Q: What is the target, and where does the binder sit on it?

A: It is an acetyltransferase, or possibly one domain of it. A helical minibinder of 71 residues lies across a site built from helices, strands and loops, with aromatic and charged side chains intermixed. Every structure and outcome here comes from computer prediction, with nothing measured in a lab.

Q: These are the starting sequences.

Target: MKEPIETDRLLLRELLFSDVDGLFELESNPNVHLFVGNKPVTRIDECRAYVEFIHQQYKDFGTGRWAVILKETNEFLGWSGIKFITNEINNHKDFYEIGYRFIEKHWGKGYATEAGKAFIDYAFNEMKVDALYAYADAGNENSRKILEKLGLRYVNSFEYEGELEVWYELKNPNL

Binder: SREERAQRREGREVFRQYAPSPEFQRDFQEWLRENRPDVADRVDELPPDEQGALMAEYKRARAMALDQRGI

Each mutant is compared with the current lead, initially this binder, and every swap is in the binder. What do F24L and D67K do?

A: The modelled interaction gets weaker, and the binder has no reliable placement. In the lead, F24 in the second helix rests against target R43. D67, in the third helix, forms salt bridges with target R65 and K83 and hydrogen bonds with Y50 and Q57. Lysine would bring a positive charge to that basic spot, a plausible cause, though F24L may contribute.

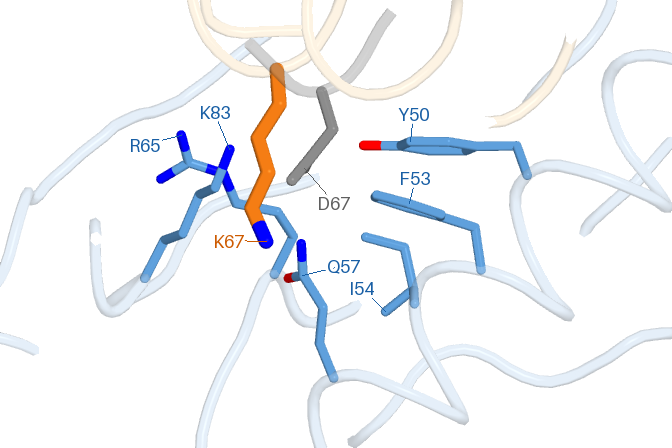
D67K, overlaid on the lead's pose near target Y50, R65 and K83, with the old side chain gray, the new one orange and target residues blue. Only one of the repeated predictions is pictured each time, with dashes for its possible hydrogen bonds; some don't hold up in repeat predictions, and the text doesn't count them.

Q: What about M64L, Q68L and I71M?

A: This mutant ranks worse, and its position is uncertain. Binder M64 originally touches target F53, Q68 hydrogen-bonds to Y160 and E161, and the terminal I71 nestles among G99, Y100, A136, S143 and L147. Leucine cannot make glutamine's side-chain bonds, but the swaps cannot be judged separately.

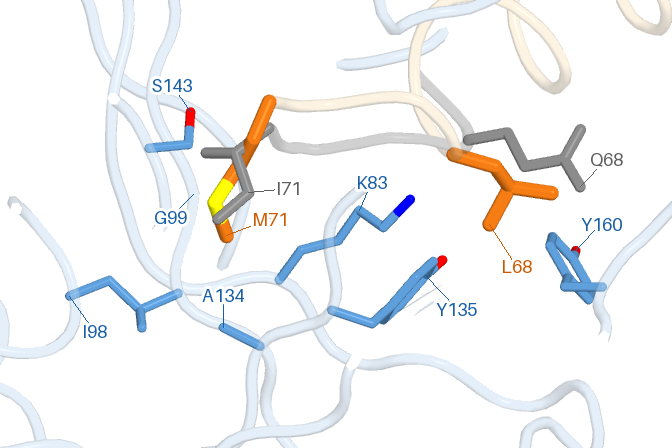
I71M and Q68L, with target G99, Y135, S143 and Y160.

Q: And F24Q with D67Q?

A: The pair is predicted to diminish binding, leaving no dependable pose. Glutamine removes the ring beside target R43 and the charge that pairs with target R65 and K83. Hydrogen-bonding ability alone may be a poor substitute for that charge.

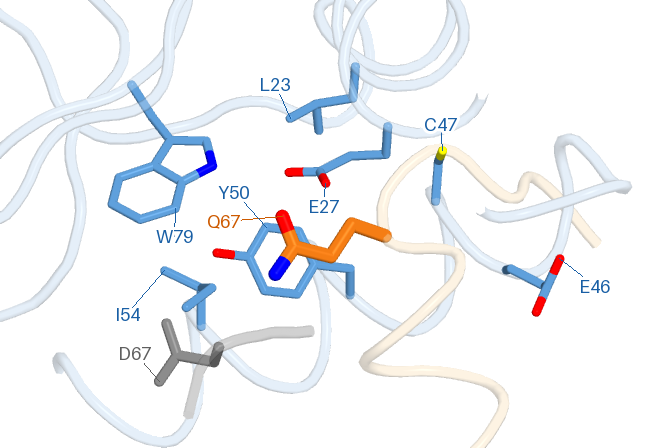
D67Q, overlaid on the lead's pose, with target E46, Y50, I54 and W79.

Q: How do L66P and I71L fare?

A: The modelled interface deteriorates, and the binder finds no convincing position. Its L66 normally lies against target V41 and Y50. Proline lacks the backbone NH a helix needs and could distort this stretch, while leucine reshapes the tip near target Y100 and L147.

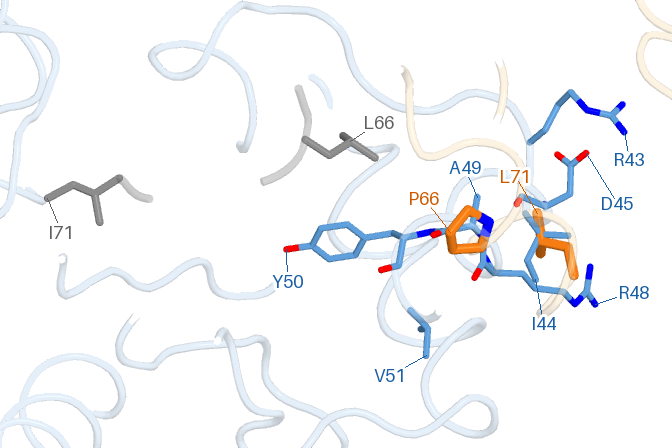
I71L and L66P, overlaid on the lead's pose, with target R43, A49 and Y50.

Q: What happens with M64E, L66M and I71K?

A: The mutant ranks worse, with no trustworthy placement. Charges replace the nonpolar groups facing target F53 and the pocket around A136 and L147, and a more flexible chain replaces the leucine by V41. Burying a charge is usually costly, which may matter here.

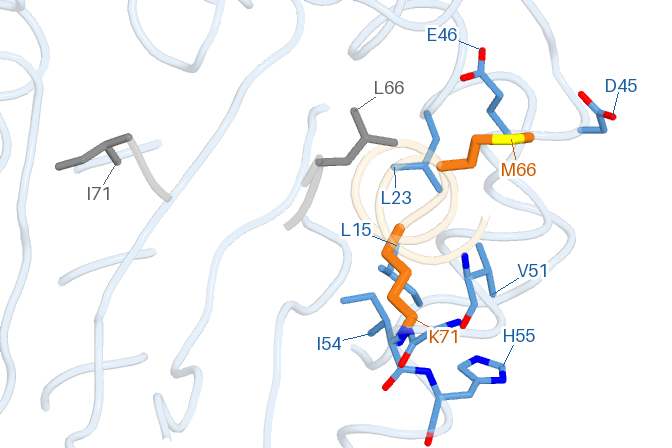
I71K and L66M, overlaid on the lead's pose, with target E46, F53 and I54.

Q: Next are E13R, K59Q and M64R.

A: The modelled interaction gets much stronger, and this becomes the current lead. Position 13, in the first helix, has no lasting target contact before or after. Q59 trades lysine's salt bridge with target D45 for contact with A49, while R64 still lies against F53, where arginine's flat, charged end could suit the ring. Elsewhere, binder R60 loosens from F53, but D27 gains a salt bridge and Y58 a hydrogen bond, both to target R43. That new grip may explain the gain, though no single swap can be credited.

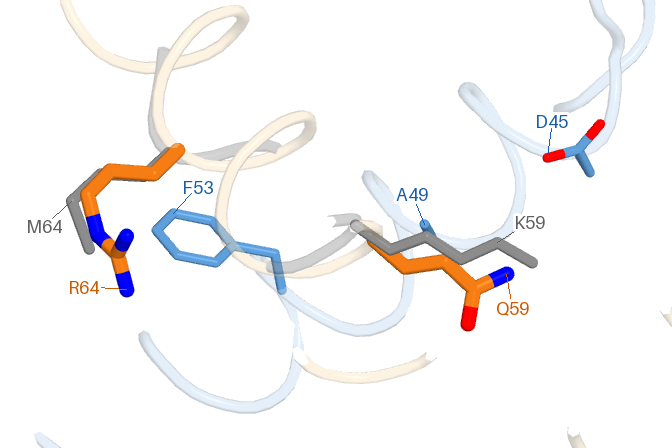
K59Q and M64R, with target D45, A49 and F53.

Q: What do E23D, R60I and R69L do?

A: They are predicted to diminish binding sharply. D23 moves closer to target R43, and position 60 only grazes F53 either way. In the binder's tail, L69 settles against target G99 and Y100, giving up arginine's salt bridge to E165 and backbone bond to R101. Binder Q68 also loses its bonds to Y135, Y160 and E161, so the tail's disrupted polar network is the likely problem.

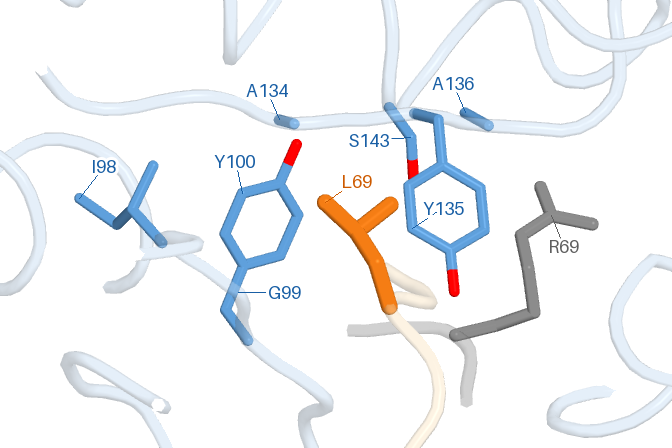
R69L, with the earlier binder overlaid on the new pose, near target G99, Y100 and Y135.

Q: And Y58F, A63K and D67N?

A: This one ranks far worse, and its binding mode is unresolved. Phenylalanine lacks the hydroxyl that bonds to target R43, lysine may crowd alanine's place against Y50 and F53, and asparagine keeps aspartate's shape without its charge. Any of these could hurt.

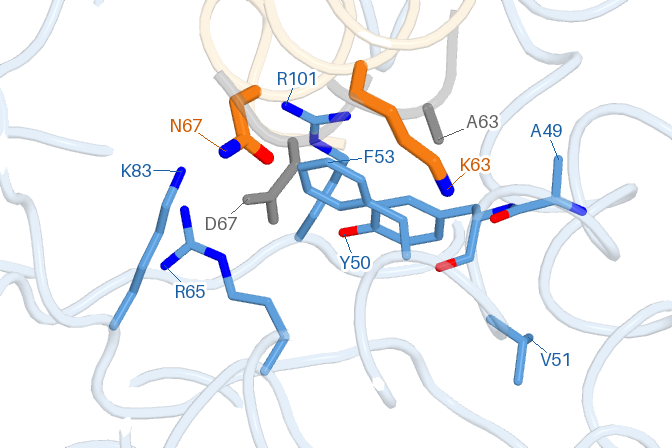
D67N and A63K, overlaid on the lead's pose, with target Y50, F53, R65 and K83.

Q: What comes of S21D and P48I?

A: The modelled interface improves, making this the current lead, with the earlier E13R, K59Q and M64R retained. Neither position has a stable target contact beforehand, and I48 still has none. D21, in a loop, lands near the like-charged target D45, and binder L66 loses a backbone bond to R101. These contacts do not explain the gain. Removing proline might steady the third helix, but that is conjecture.

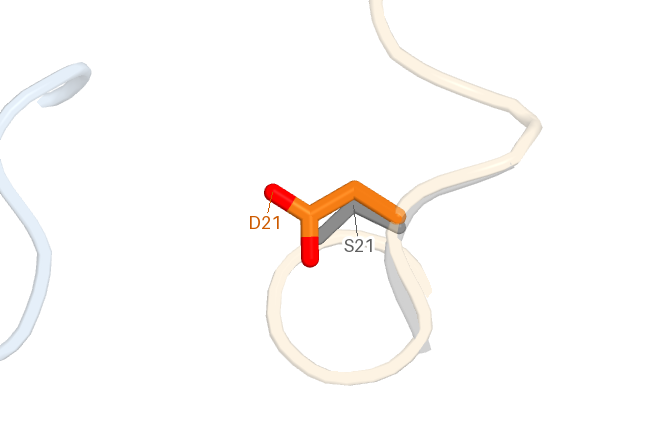
S21D, with no target residue near enough to be drawn.

Q: How about D67F and R69Y?

A: The modelled interaction gets much weaker. F67 touches a broad patch, including target Y50, F53 and I54, but forfeits the salt bridges to R65 and K83 and the hydrogen bond to Q57. Y69 stays against target V36 and Y160 without arginine's bridges to E161 and E165. The rings apparently cannot make up for the lost charge pairing.

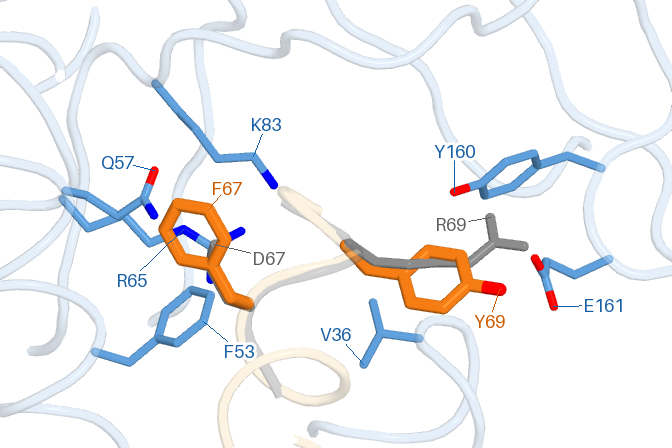
D67F and R69Y, with target F53, R65, K83, Y160 and E161.

Q: What about D27G, Q68V and R69D?

A: The mutant ranks far worse and cannot be placed with confidence. Glycine removes the salt bridge to target R43 and tends to loosen helices. Valine cannot reproduce glutamine's bonds to target Y160 and E161, and aspartate reverses the charge facing E161 and E165.

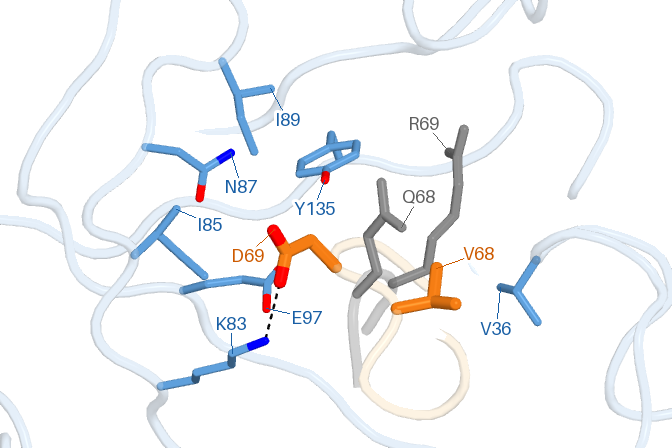
R69D and Q68V, with target V36, K83, E97 and Y135.

Q: And Y18N with Y58W?

A: The modelled interface deteriorates greatly. In the first helix, N18 loses tyrosine's contact with target D45. W58 merely brushes target R43, where tyrosine both leaned and hydrogen-bonded. Binder I71 gains a backbone bond to N140, but R62 loses its bond to K39 and Q68 its bond to E161. A larger ring seems no replacement for a well-placed hydroxyl, though Y18N may share responsibility.

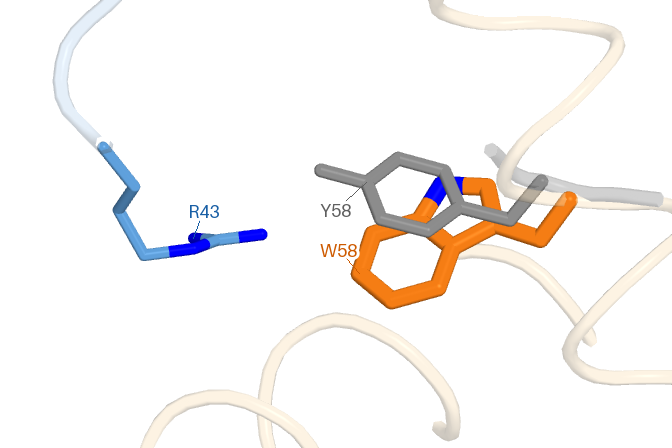
Y58W beside target R43.

Q: What follows from F24Q, R62Y and Q68H?

A: They are predicted to diminish binding severely, and no clear pose emerges. Binder F24 only skims the target in the current lead, whereas R62 pairs with target E46 and bonds to the backbone of K39 and P40. Tyrosine lacks that charge, and histidine may not match glutamine's reach to Y160 and E161.

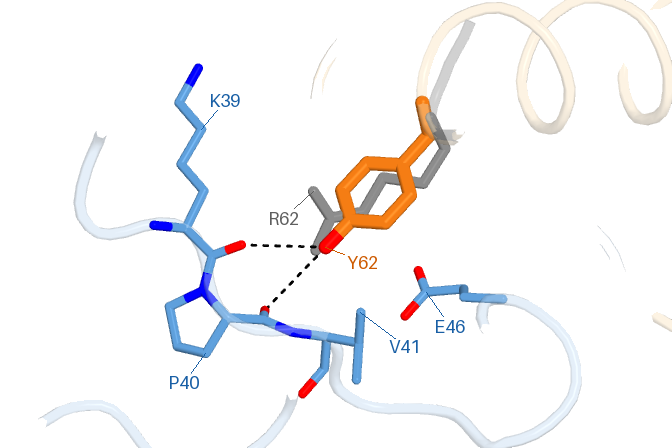
R62Y, with target K39, P40, V41 and E46.

Q: How do R62Q, Q68E and R69D compare?

A: Together they rank far worse. Q62 hardly reaches target E46 and drops the backbone bonds. E68 loses its bonds to target Y135, Y160 and E161, perhaps repelled by that glutamate. D69 finds a salt bridge with target R101 but abandons E161 and E165. Binder L66 picks up target E27, while I71 slips from A136. The added negative charge seems ill suited to this acidic patch.

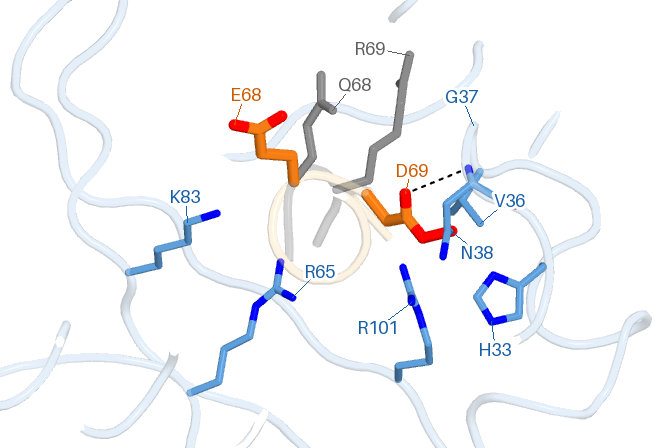
R69D and Q68E, with target V36, N38, K83 and R101.

Q: What do Q59E and R64H bring?

A: The modelled interaction gets far weaker. H64 keeps the contact with target F53. E59 forms a salt bridge with target R43, where glutamine only grazed D45 and A49. Meanwhile binder D27 loses its bridge to R43 and Y58 loses its hold too, suggesting that the new acid draws R43 away from better partners.

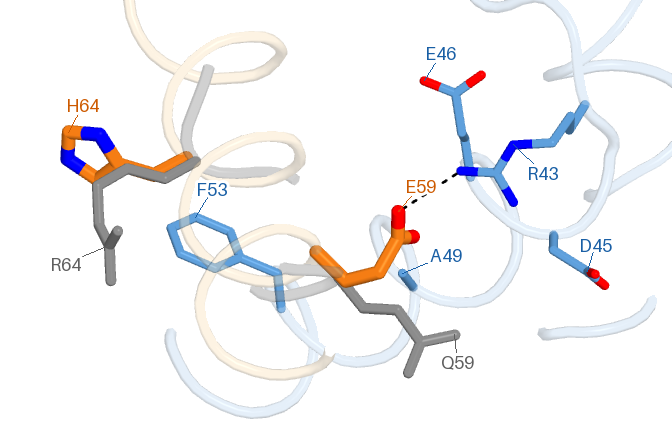
Q59E and R64H, with target R43, D45, A49 and F53.

Q: And F24L, R64Y and G70T?

A: The modelled interface deteriorates a great deal. L24 sits closer to target R43, Y64 stays on F53, and T70 presses against R65 and W79, which glycine scarcely meets. Binder L66 regains its backbone bond to R101, but D67 loses its backbone bond to R65 and Q68 its bond to E161. Extra bulk at 70 may displace the tail, although the other swaps could matter too.

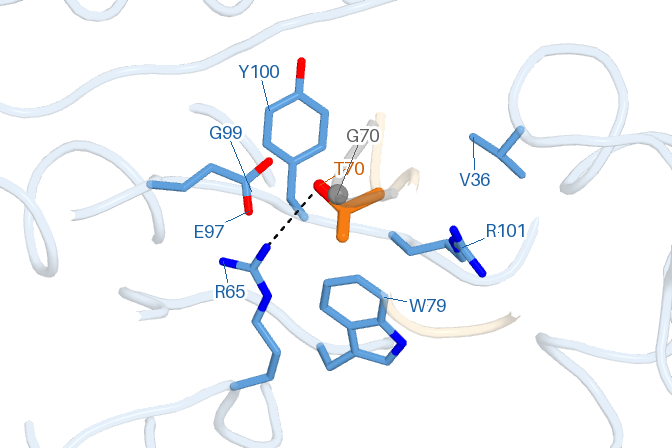
G70T, with target R65, W79, Y100 and R101.

Q: What about E23S, Y58F and R64M?

A: The mutant ranks far worse. M64 still touches target F53, and S23 gains a hydrogen bond to R43, but F58 loses steady contact with the target. R43 now pairs with binder D21 in place of D27. Binder Q59 gains a bond to D45, while R62 loses its bond to K39. Again, new partners for R43 do not appear to compensate for the old ones.

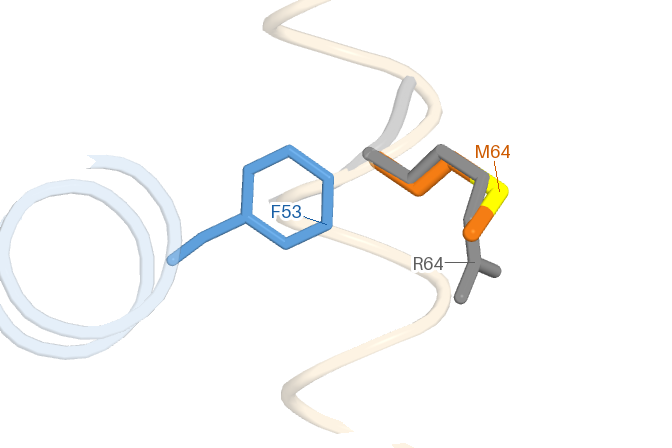
R64M beside target F53.

Q: Which design is best overall?

A: The one carrying E13R, S21D, P48I, K59Q and M64R. It ranks far better than the start, and its interface is predicted with confidence.

Final binder: SREERAQRREGRRVFRQYAPDPEFQRDFQEWLRENRPDVADRVDELPIDEQGALMAEYQRARARALDQRGI

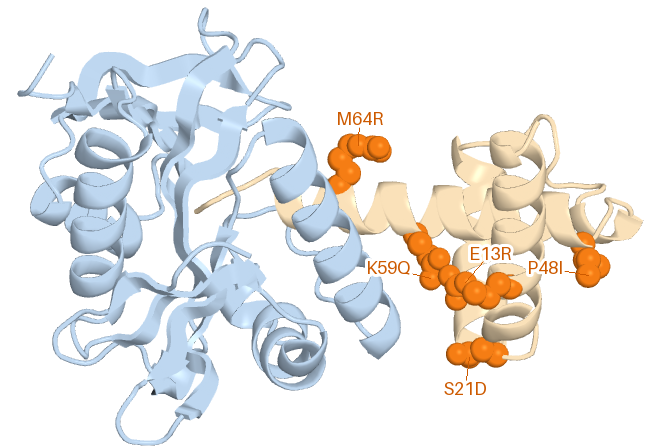
The final complex, with the target pale blue, the binder pale orange and side chains that differ from the start as orange spheres.

Q: What does this target want from a binder?

A: The predictions favor a charge-matched end to the third helix and tail: aspartate at 67 for target R65 and K83, neutral, hydrogen-bonding glutamine at 68 for Y160 and E161, and arginine at 69 for E161 and E165. Tiny G70 leads into I71, which fills a largely nonpolar pocket.

Earlier in that helix, they favor arginine at 62 for target E46 and the nearby backbone, small A63 and long R64 against F53, and leucine at 66 against V41 and Y50. Target R43 appears best held by the binder's D27 carboxylate and Y58 hydroxyl.

They disfavor removing or reversing those charges, trading polar bonds for bulk, placing proline in the contact helix, and adding an acid at 59 that competes for R43. Because the swaps come in groups, each preference for a single position remains an inference.